# Mutating a minibinder against a Tat pathway signal sequence domain protein

The starting design was an 89-residue minibinder, modelled against a Tat pathway signal sequence domain protein, or possibly a single domain of it. Every structure and binding effect here was computed, and however plausible, none was measured.

Target sequence: MKNALAIIFALCCASPAIAQDTPVAPENAAAFTLELNALHPAAAGCRVTFLATNELGSQLDRASVEMALFDSAGTIDRIVTLDFRALSQGKTKVLQFELAGLDCDNVGRVLINDITACEGPDLVATACLAGLVTTTRSDIAFGA

Starting design: MPWRITVMTDDDDYDVTADTLEEVAEKAQEKLDELREEYGDDVDLELTEEDGDEFYQPSAPDNVAEFIATAIEEFGFGPSDEAAAFLNQ

A model of the two together, with the target as the first chain:
């Protein structure tokens, strides 16, 4: 009986990489920009135009946004989910949605209530909300 | 080809491409007329400029030329010469 203890300690090369914390709001942070561009009367309701710009650093295969529309008196009119579909990195998409039975002149506020889809090969589900930037070219308040 | 129109239904997307707005409009109109017989008003249109922006309109208008005209007149799609030629036909 001869116990030869040959302990070859291979030095563990797996040091966890310390991820550098990035400041929360640099000027060039990843962004998902939504602009409320216009509301135009249509035959069956109100045609609402958004511009969506993907600067998240990766392809959006699907973005979907739940919006609450309030009337001019501040009472909720409806909640709609708008499917923005795919949006290529660095591109802007102009989206026109016709909202049936909506009087354009009676819209007082558009609230982003939820991001219901934020899907892409290199995106976490929270990326669209974390990068959300809202603007409006109308007199109607727009934002989360 | 610089122009693509995607004609979209609940089941599938159908791409048409062409070198000019007039040609892509003609191809897309044929596809739209075909699909409306089955899907009615539930057909969407998307215009893509190869190195530019996209224009998406759910529940497409009956006339693809009107869809393209909206993209040009309201949102400035296409080179000025091609856009002007399309609107003047």
């Amino acid at each position: 009986m001869k116990n030869a203890l040959a302990i070859i300690f291979a030095l563990c090369c797996a040091s966890p990489a310390i991820a550098q914390d990035t400041p929360v709001a640099p000027e060039n942070a990843a962004a998902f920009t939504l602009e409320l561009n216009a509301l135009h009367p249509a035959a069956a309701g109100c045609r609402v135009t958004f511009l969506a710009t993907n600067e998240l650093g990766s392809q959006l295969d699907r973005a979907s946004v739940e919006m609450a529309l309030f009337d001019s008196a501040g009472t909720i009119d409806r909640i709609v989910t708008l499917d923005f579909r795919a949006l290529s990195q660095g591109k802007t998409k102009v989206l026109q949605f016709e909202l049936a039975g909506l009087d354009c002149d009676n819209v007082g506020r558009v609230l982003i209530n939820d991001i219901t889809a934020c899907e892409g090969p290199d995106l976490v589900a929270t990326a669209c909300l974390a990068g959300l930037v809202t603007t409006t070219r109308s007199d109607i308040a727009f934002g989360a | 080809m610089p122009w693509r129109i995607t004609v979209m239904t609940d089941d599938d997307d159908y791409d048409v491409t062409a070198d000019t707005l007039e040609e892509v409009a003609e191809k897309a109109q044929e596809k739209l007329d075909e699909l409306r017989e089955e899907y009615g008003d539930d057909v969407d249109l998307e215009l893509t400029e190869e190195d530019g922006d996209e224009f998406y309109q759910p529940s497409a208008p009956d006339n693809v030329a009107e869809f393209i005209a909206t993209a040009i007149e309201e949102f400035g799609f296409g080179p000025s010469d091609e856009a002007a030629a399309f609107l003047n036909q």

The binder laid its fourth strand alongside a strand of the target. Binder E54 formed backbone hydrogen bonds with target T92 and V94, and binder Y56 with target V94 and Q96. The Y56 ring lay against target R85, K93 and L95, while binder F55, pointing the other way, covered target V94 and Q96. Just beyond, binder Q57 hydrogen-bonded to target Q96, and binder P58 met target F97.

Around this pairing, binder E46 and E54 formed salt bridges with target K93, and binder M8 and D13 engaged target R85. From the second helix, binder F75 rested on target T49, V94 and Q96.

Each design added mutations to the parent, meaning the highest-ranked design up to that point. All mutations were in the binder.

## E46Q and F55L

With E46Q and F55L, the design was predicted to bind more tightly than the start. In the third strand, Q46 replaced a salt bridge to target K93 with a neutral hydrogen bond. The smaller L55 still touched target V94 but no longer reached Q96. Elsewhere, binder P58 gained contact with target L95, binder D51 took over a backbone hydrogen bond to target K91 from G52, and binder Q57 lost its hydrogen bond.

These exchanges did not clearly explain the gain, and neither mutation could be credited alone. This design became the parent.

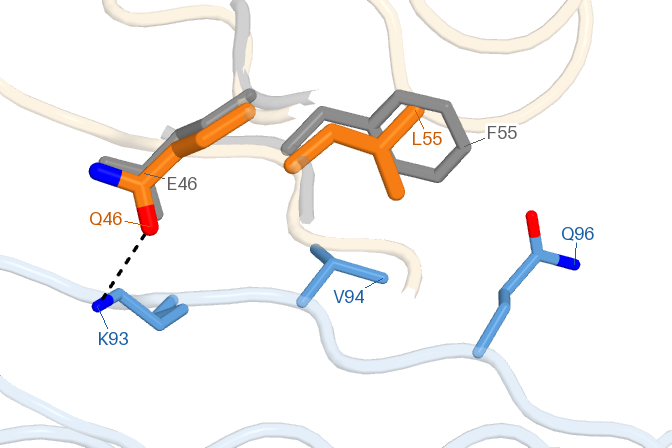
F55L and E46Q near target K93, V94 and Q96, with old side chains in gray, new ones in orange and target residues in blue. Only one of the repeated predictions is pictured each time, with dashes for its possible hydrogen bonds; a bond that most other predictions lack is treated as absent in the text.

## F75Y and F77L

Predicted binding was sharply reduced by F75Y and F77L, and the binder could not be placed reliably. F75 had covered target T49, V94 and Q96, whereas F77, in a loop, only grazed target V94. Burying a tyrosine hydroxyl without a partner may have been costly, or shrinking F77 may have disturbed the binder's own packing. The parent was retained.

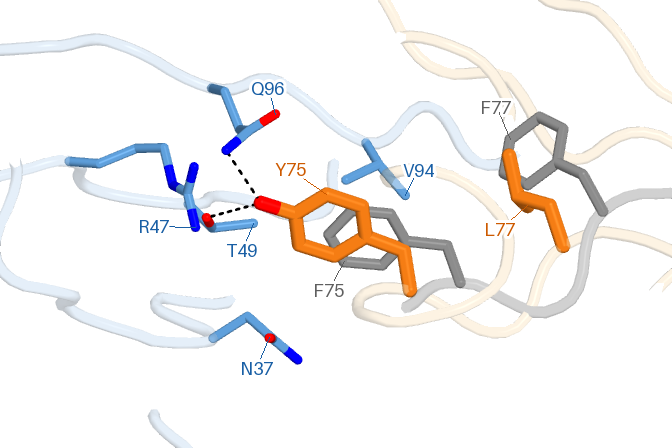
F75Y and F77L with target N37, R47, T49, V94 and Q96.

## D53Y and P58T

The design carrying D53Y and P58T scored below the parent and was dropped. The binder sat differently: D53 had hydrogen-bonded to the backbone of target T92, but Y53 paired its backbone with target V94. T58 met target E98, leaving the hydrophobic L95 and F97 that proline had covered. The strand appeared to have slipped along the target, perhaps because threonine suited that greasy patch less well.

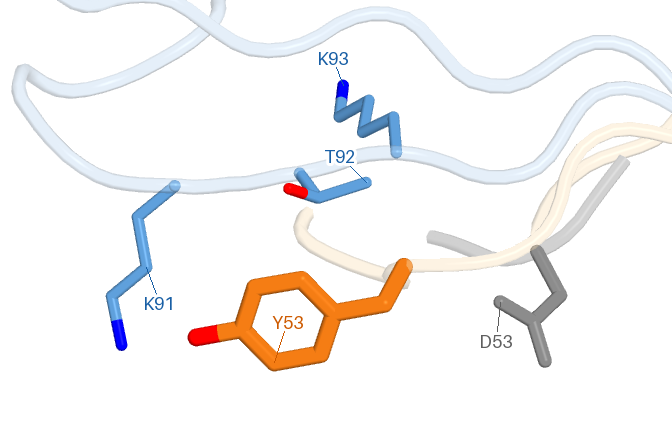
D53Y near target K91, T92 and K93, with the parent binder laid onto the new pose.

## L55V and E74K

L55V with E74K was predicted to be severely damaging, so neither was kept. No dependable arrangement of the complex emerged. In the parent, E74 on the second helix formed a salt bridge with target R47, and lysine would have set two positive charges together. Valine, being shorter than leucine, may also have covered target V94 less well.

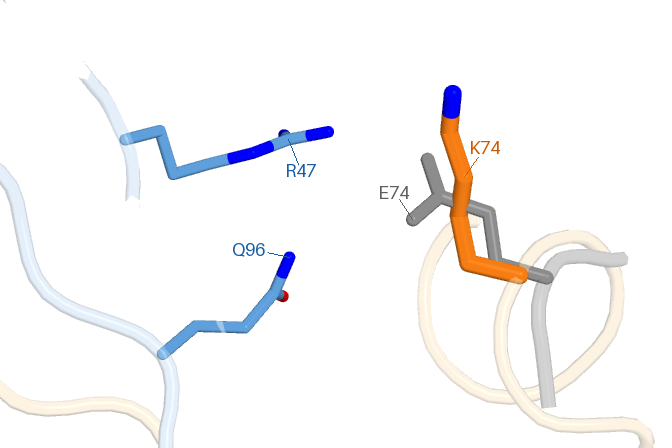
E74K near target R47 and Q96, with the variant laid onto the parent's pose.

## Y56V and P58I

Y56V and P58I scored far below the parent and were discarded. The binder shifted, and V56 merely brushed target Q96, without the tyrosine's backbone pairing or its contacts with target R85, K93 and L95. I58 only skimmed target F97 and E98. Both new side chains were hydrophobic, which suggested that shape also mattered along this stretch.

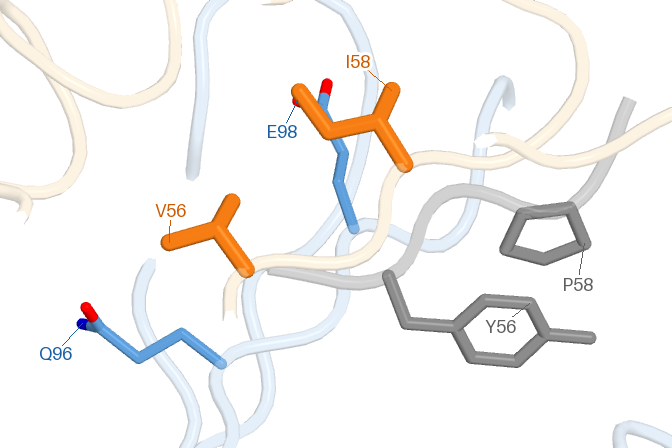
Y56V and P58I near target Q96 and E98, with the parent binder laid onto the new pose.

## Y56A and F75Y

Combining Y56A with F75Y gave a design predicted to bind much more weakly, and the parent stayed. Its position on the target was uncertain. Alanine removed the ring that had lain across target R85, K93 and L95, while Y75 added a hydroxyl near target T49 and V94. Both faces of the paired strands were altered, so either mutation could have been responsible.

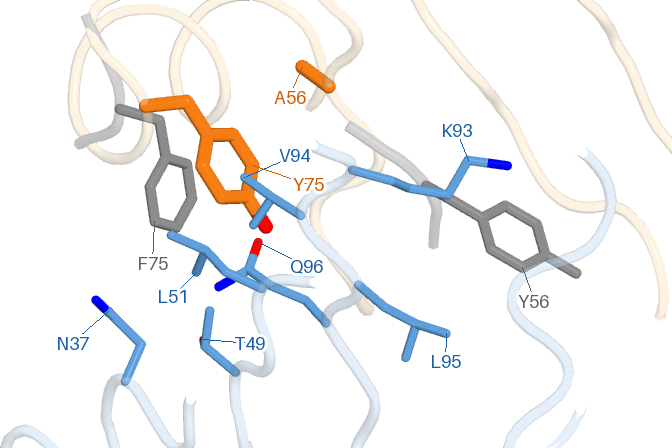
Y56A and F75Y with target N37, T49, L51 and K93 through Q96, the variant laid onto the parent's pose.

## D53L and Y56R

Predicted binding was reduced with D53L and Y56R, which were not carried forward. L53 touched target T92 but could not supply the aspartate's side-chain hydrogen bond. R56 preserved the backbone pairing, contacted target L95 and hydrogen-bonded to the backbone of target D83. However, it brought a positive charge close to target R85, and that repulsion may have offset the new bond.

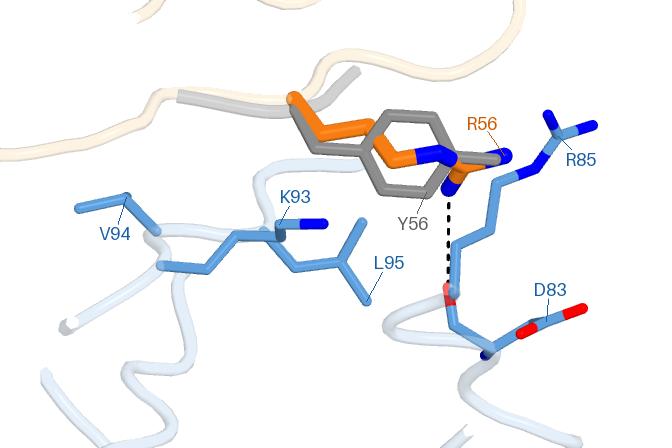
Y56R among target D83, R85, K93, V94 and L95.

## E54D and T70S

The parent scored above the design with E54D and T70S, and remained in place. D54 kept the backbone bonds to target T92 and V94, but its salt bridge went to target K91 instead of K93. On the second helix, position 70 barely reached target Q96 with either side chain. Glutamate's extra length may have suited K93 better, although an effect of serine on the helix could not be excluded.

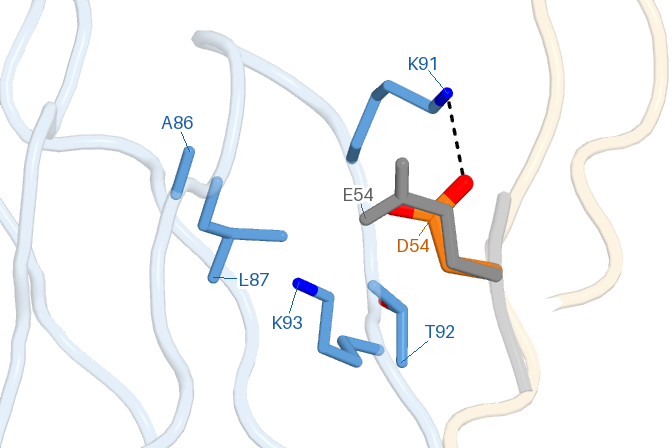
E54D beside target A86, L87, K91, T92 and K93.

## P58F and E74Q

A large drop in predicted binding followed P58F and E74Q, and both were rejected. The model offered no trustworthy placement. Phenylalanine may have been too bulky where the compact, rigid proline met target L95 and F97. Glutamine retained roughly the size of E74 but lacked the charge for a salt bridge with target R47.

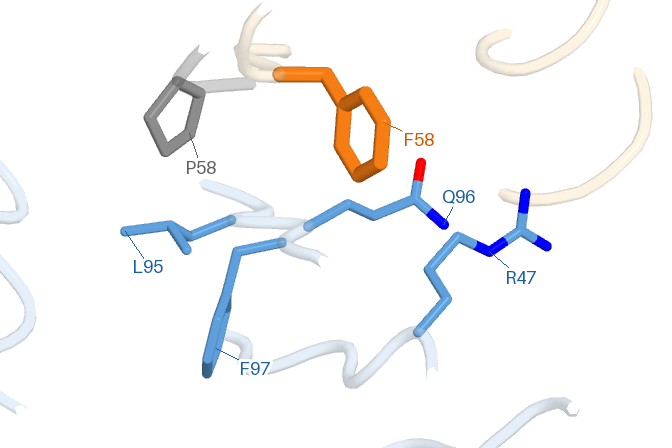
P58F near target R47, L95, Q96 and F97, with the variant laid onto the parent's pose.

## D51E and Y56F

D51E and Y56F together were predicted to be damaging and were left behind. F56 reproduced the tyrosine's contacts, including the backbone pairing. In the loop before the strand, E51 made no lasting contact with the target, although binder G52 picked up the backbone hydrogen bond to target K91. With so little changed, the contacts did not explain the decline.

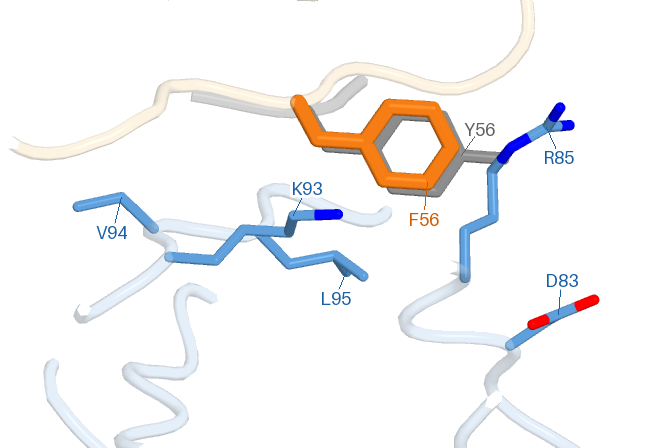
Y56F among target D83, R85, K93, V94 and L95.

## D51F and D53E

With D51F and D53E, the design scored well below the parent, which was kept. F51 found no stable partner, and the bond to target K91 again passed to binder G52. E53 lost the hydrogen bond to the backbone of target T92 and only glanced off target K91, T92 and V94. Aspartate's shorter reach may have positioned the carboxylate better for that bond.

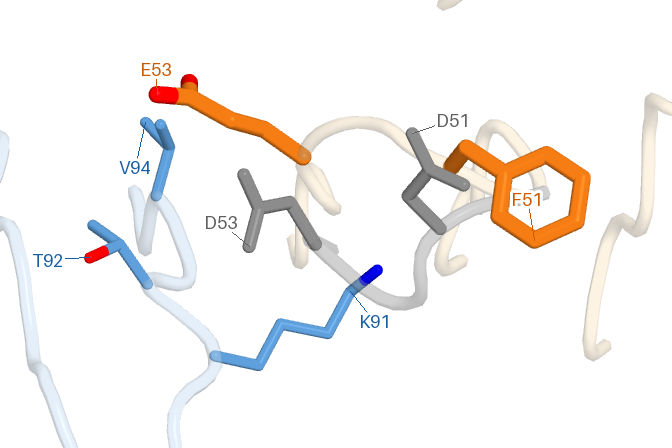
D53E and D51F near target K91, T92 and V94.

## Y56V and F77L

Pairing Y56V with F77L greatly reduced predicted binding, leaving the parent unchanged. The binder had no well-defined position. Valine favors strands, but probably could not span target R85, K93 and L95 as the ring had. F77 had made only slight contact with target V94, so any cost of leucine may have arisen within the binder.

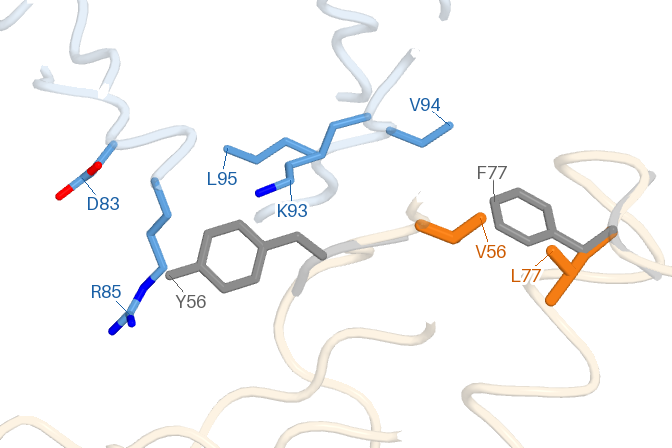
Y56V and F77L with target D83, R85, K93, V94 and L95, the variant laid onto the parent's pose.

## Y56W and E74Y

The Y56W and E74Y design was predicted to bind far more weakly and was set aside. It could not be docked with any certainty. Tryptophan kept position 56 aromatic but may have crowded the space between target R85, K93 and L95. Y74 also removed the negative charge facing target R47, so the larger ring could not be judged alone.

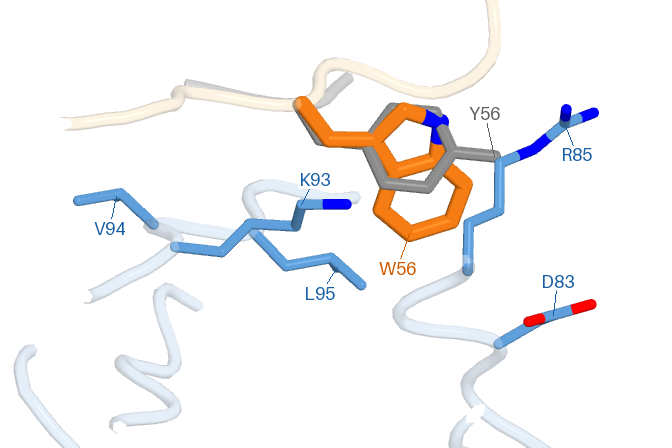
Y56W among target D83, R85, K93, V94 and L95, with the variant laid onto the parent's pose.

## E54K and P58E

E54K and P58E were predicted to be highly damaging and went no further. The binder moved, and K54 retained only a faint contact with target V94, losing the backbone pairing and the salt bridge to target K93. E58 left target L95 and F97 and lay near the similarly charged target E98. Both mutations plausibly introduced repulsion where the parent had been complementary.

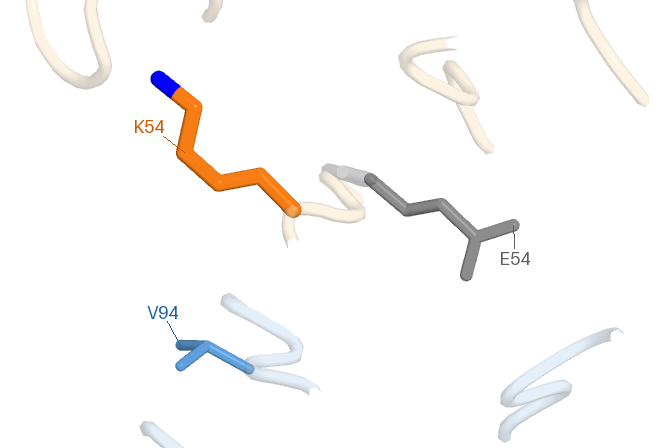
E54K near target V94, with the parent binder laid onto the new pose.

## M8D and D13Y

M8D with D13Y scored far below the parent and was not adopted. No credible binding arrangement was found. From the first two strands, M8 had leaned against target R85 while D13 formed a salt bridge with it. Moving the acid to position 8 apparently did not substitute for that combination, and it may also have destabilized the binder's sheet.

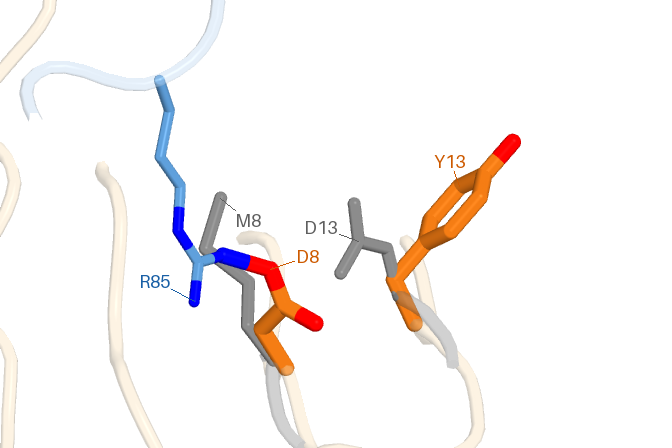
M8D and D13Y beside target R85.

## L55F and Q57H

L55F and Q57H yielded a design predicted to bind much more tightly. The restored F55 covered target Q96 as well as V94. Where Q57 had only brushed target Q96, H57 rested against it and hydrogen-bonded to its backbone, although binder F75 lost its own contact with that residue.

The two rings probably gave a closer fit around Q96, but their contributions were not separated. This design became the parent, with E46Q still in place.

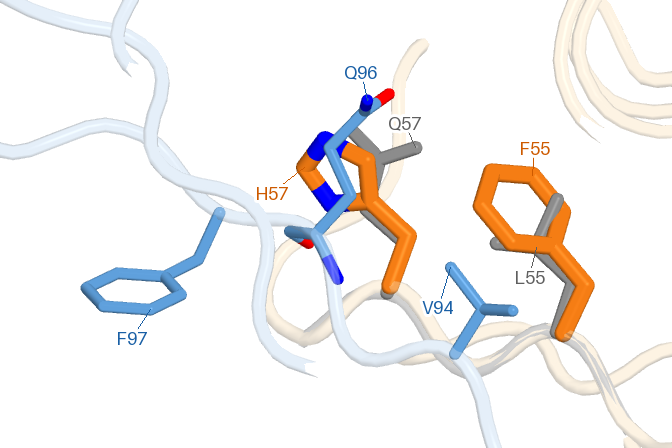
L55F and Q57H beside target V94, Q96 and F97.

## E50L and E74Y

Against this parent, E50L and E74Y sharply reduced predicted binding and were rejected. The binder's placement became unreliable. E50, in a loop, had only just reached target K91, whereas E74 had formed the salt bridge with target R47. Losing that bridge was a plausible cause, since every design that replaced E74 fared badly, though each carried a second mutation.

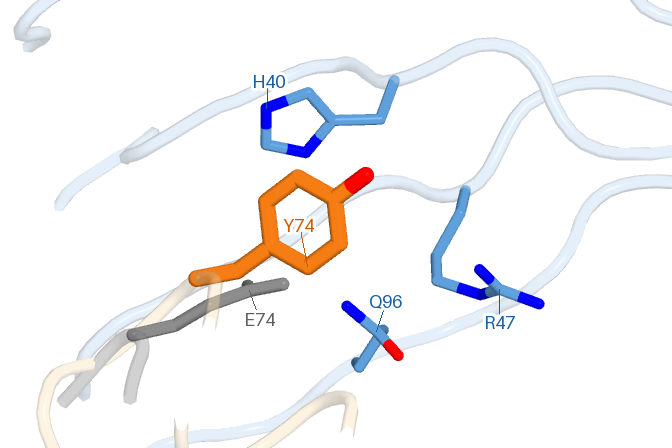
E74Y near target H40, R47 and Q96.

## The final design and what the target wants

The best design overall came from the L55F and Q57H step. Because position 55 had reverted, it differed from the start only by E46Q and Q57H. It scored far above the start, with a confidently predicted interface.

Final design: MPWRITVMTDDDDYDVTADTLEEVAEKAQEKLDELREEYGDDVDLQLTEEDGDEFYHPSAPDNVAEFIATAIEEFGFGPSDEAAAFLNQ

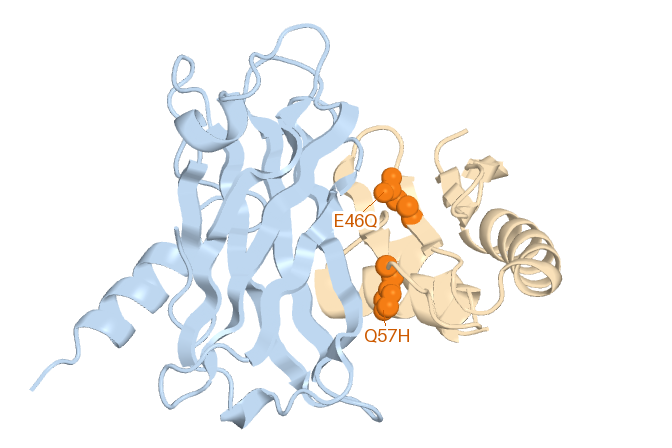
The whole final complex, with the target in pale blue, the binder in pale orange and side chains that differ from the start as orange spheres.

The predictions favored a binder strand paired with the backbone of target T92, V94 and Q96. Along it, they favored a short acid at binder position 53 for the target T92 backbone, glutamate at 54 for target K93, and phenylalanine at 55 over target V94 and Q96. Tyrosine at 56 spanned target R85, K93 and L95, histidine at 57 engaged target Q96, and proline at 58 covered target L95 and F97.

Around the strand, the favored design placed binder M8 and D13 against target R85, Q46 against target K93, E74 against target R47, and F75 over target T49 and V94. Because mutations came in pairs, these preferences remained inferences.

The predictions argued against positive charges facing target R47, R85 or K93, against removing the acids at binder positions 13 and 74, and against adding a hydroxyl at 75. They also disfavored shrinking or enlarging the ring at 56 and replacing the proline at 58.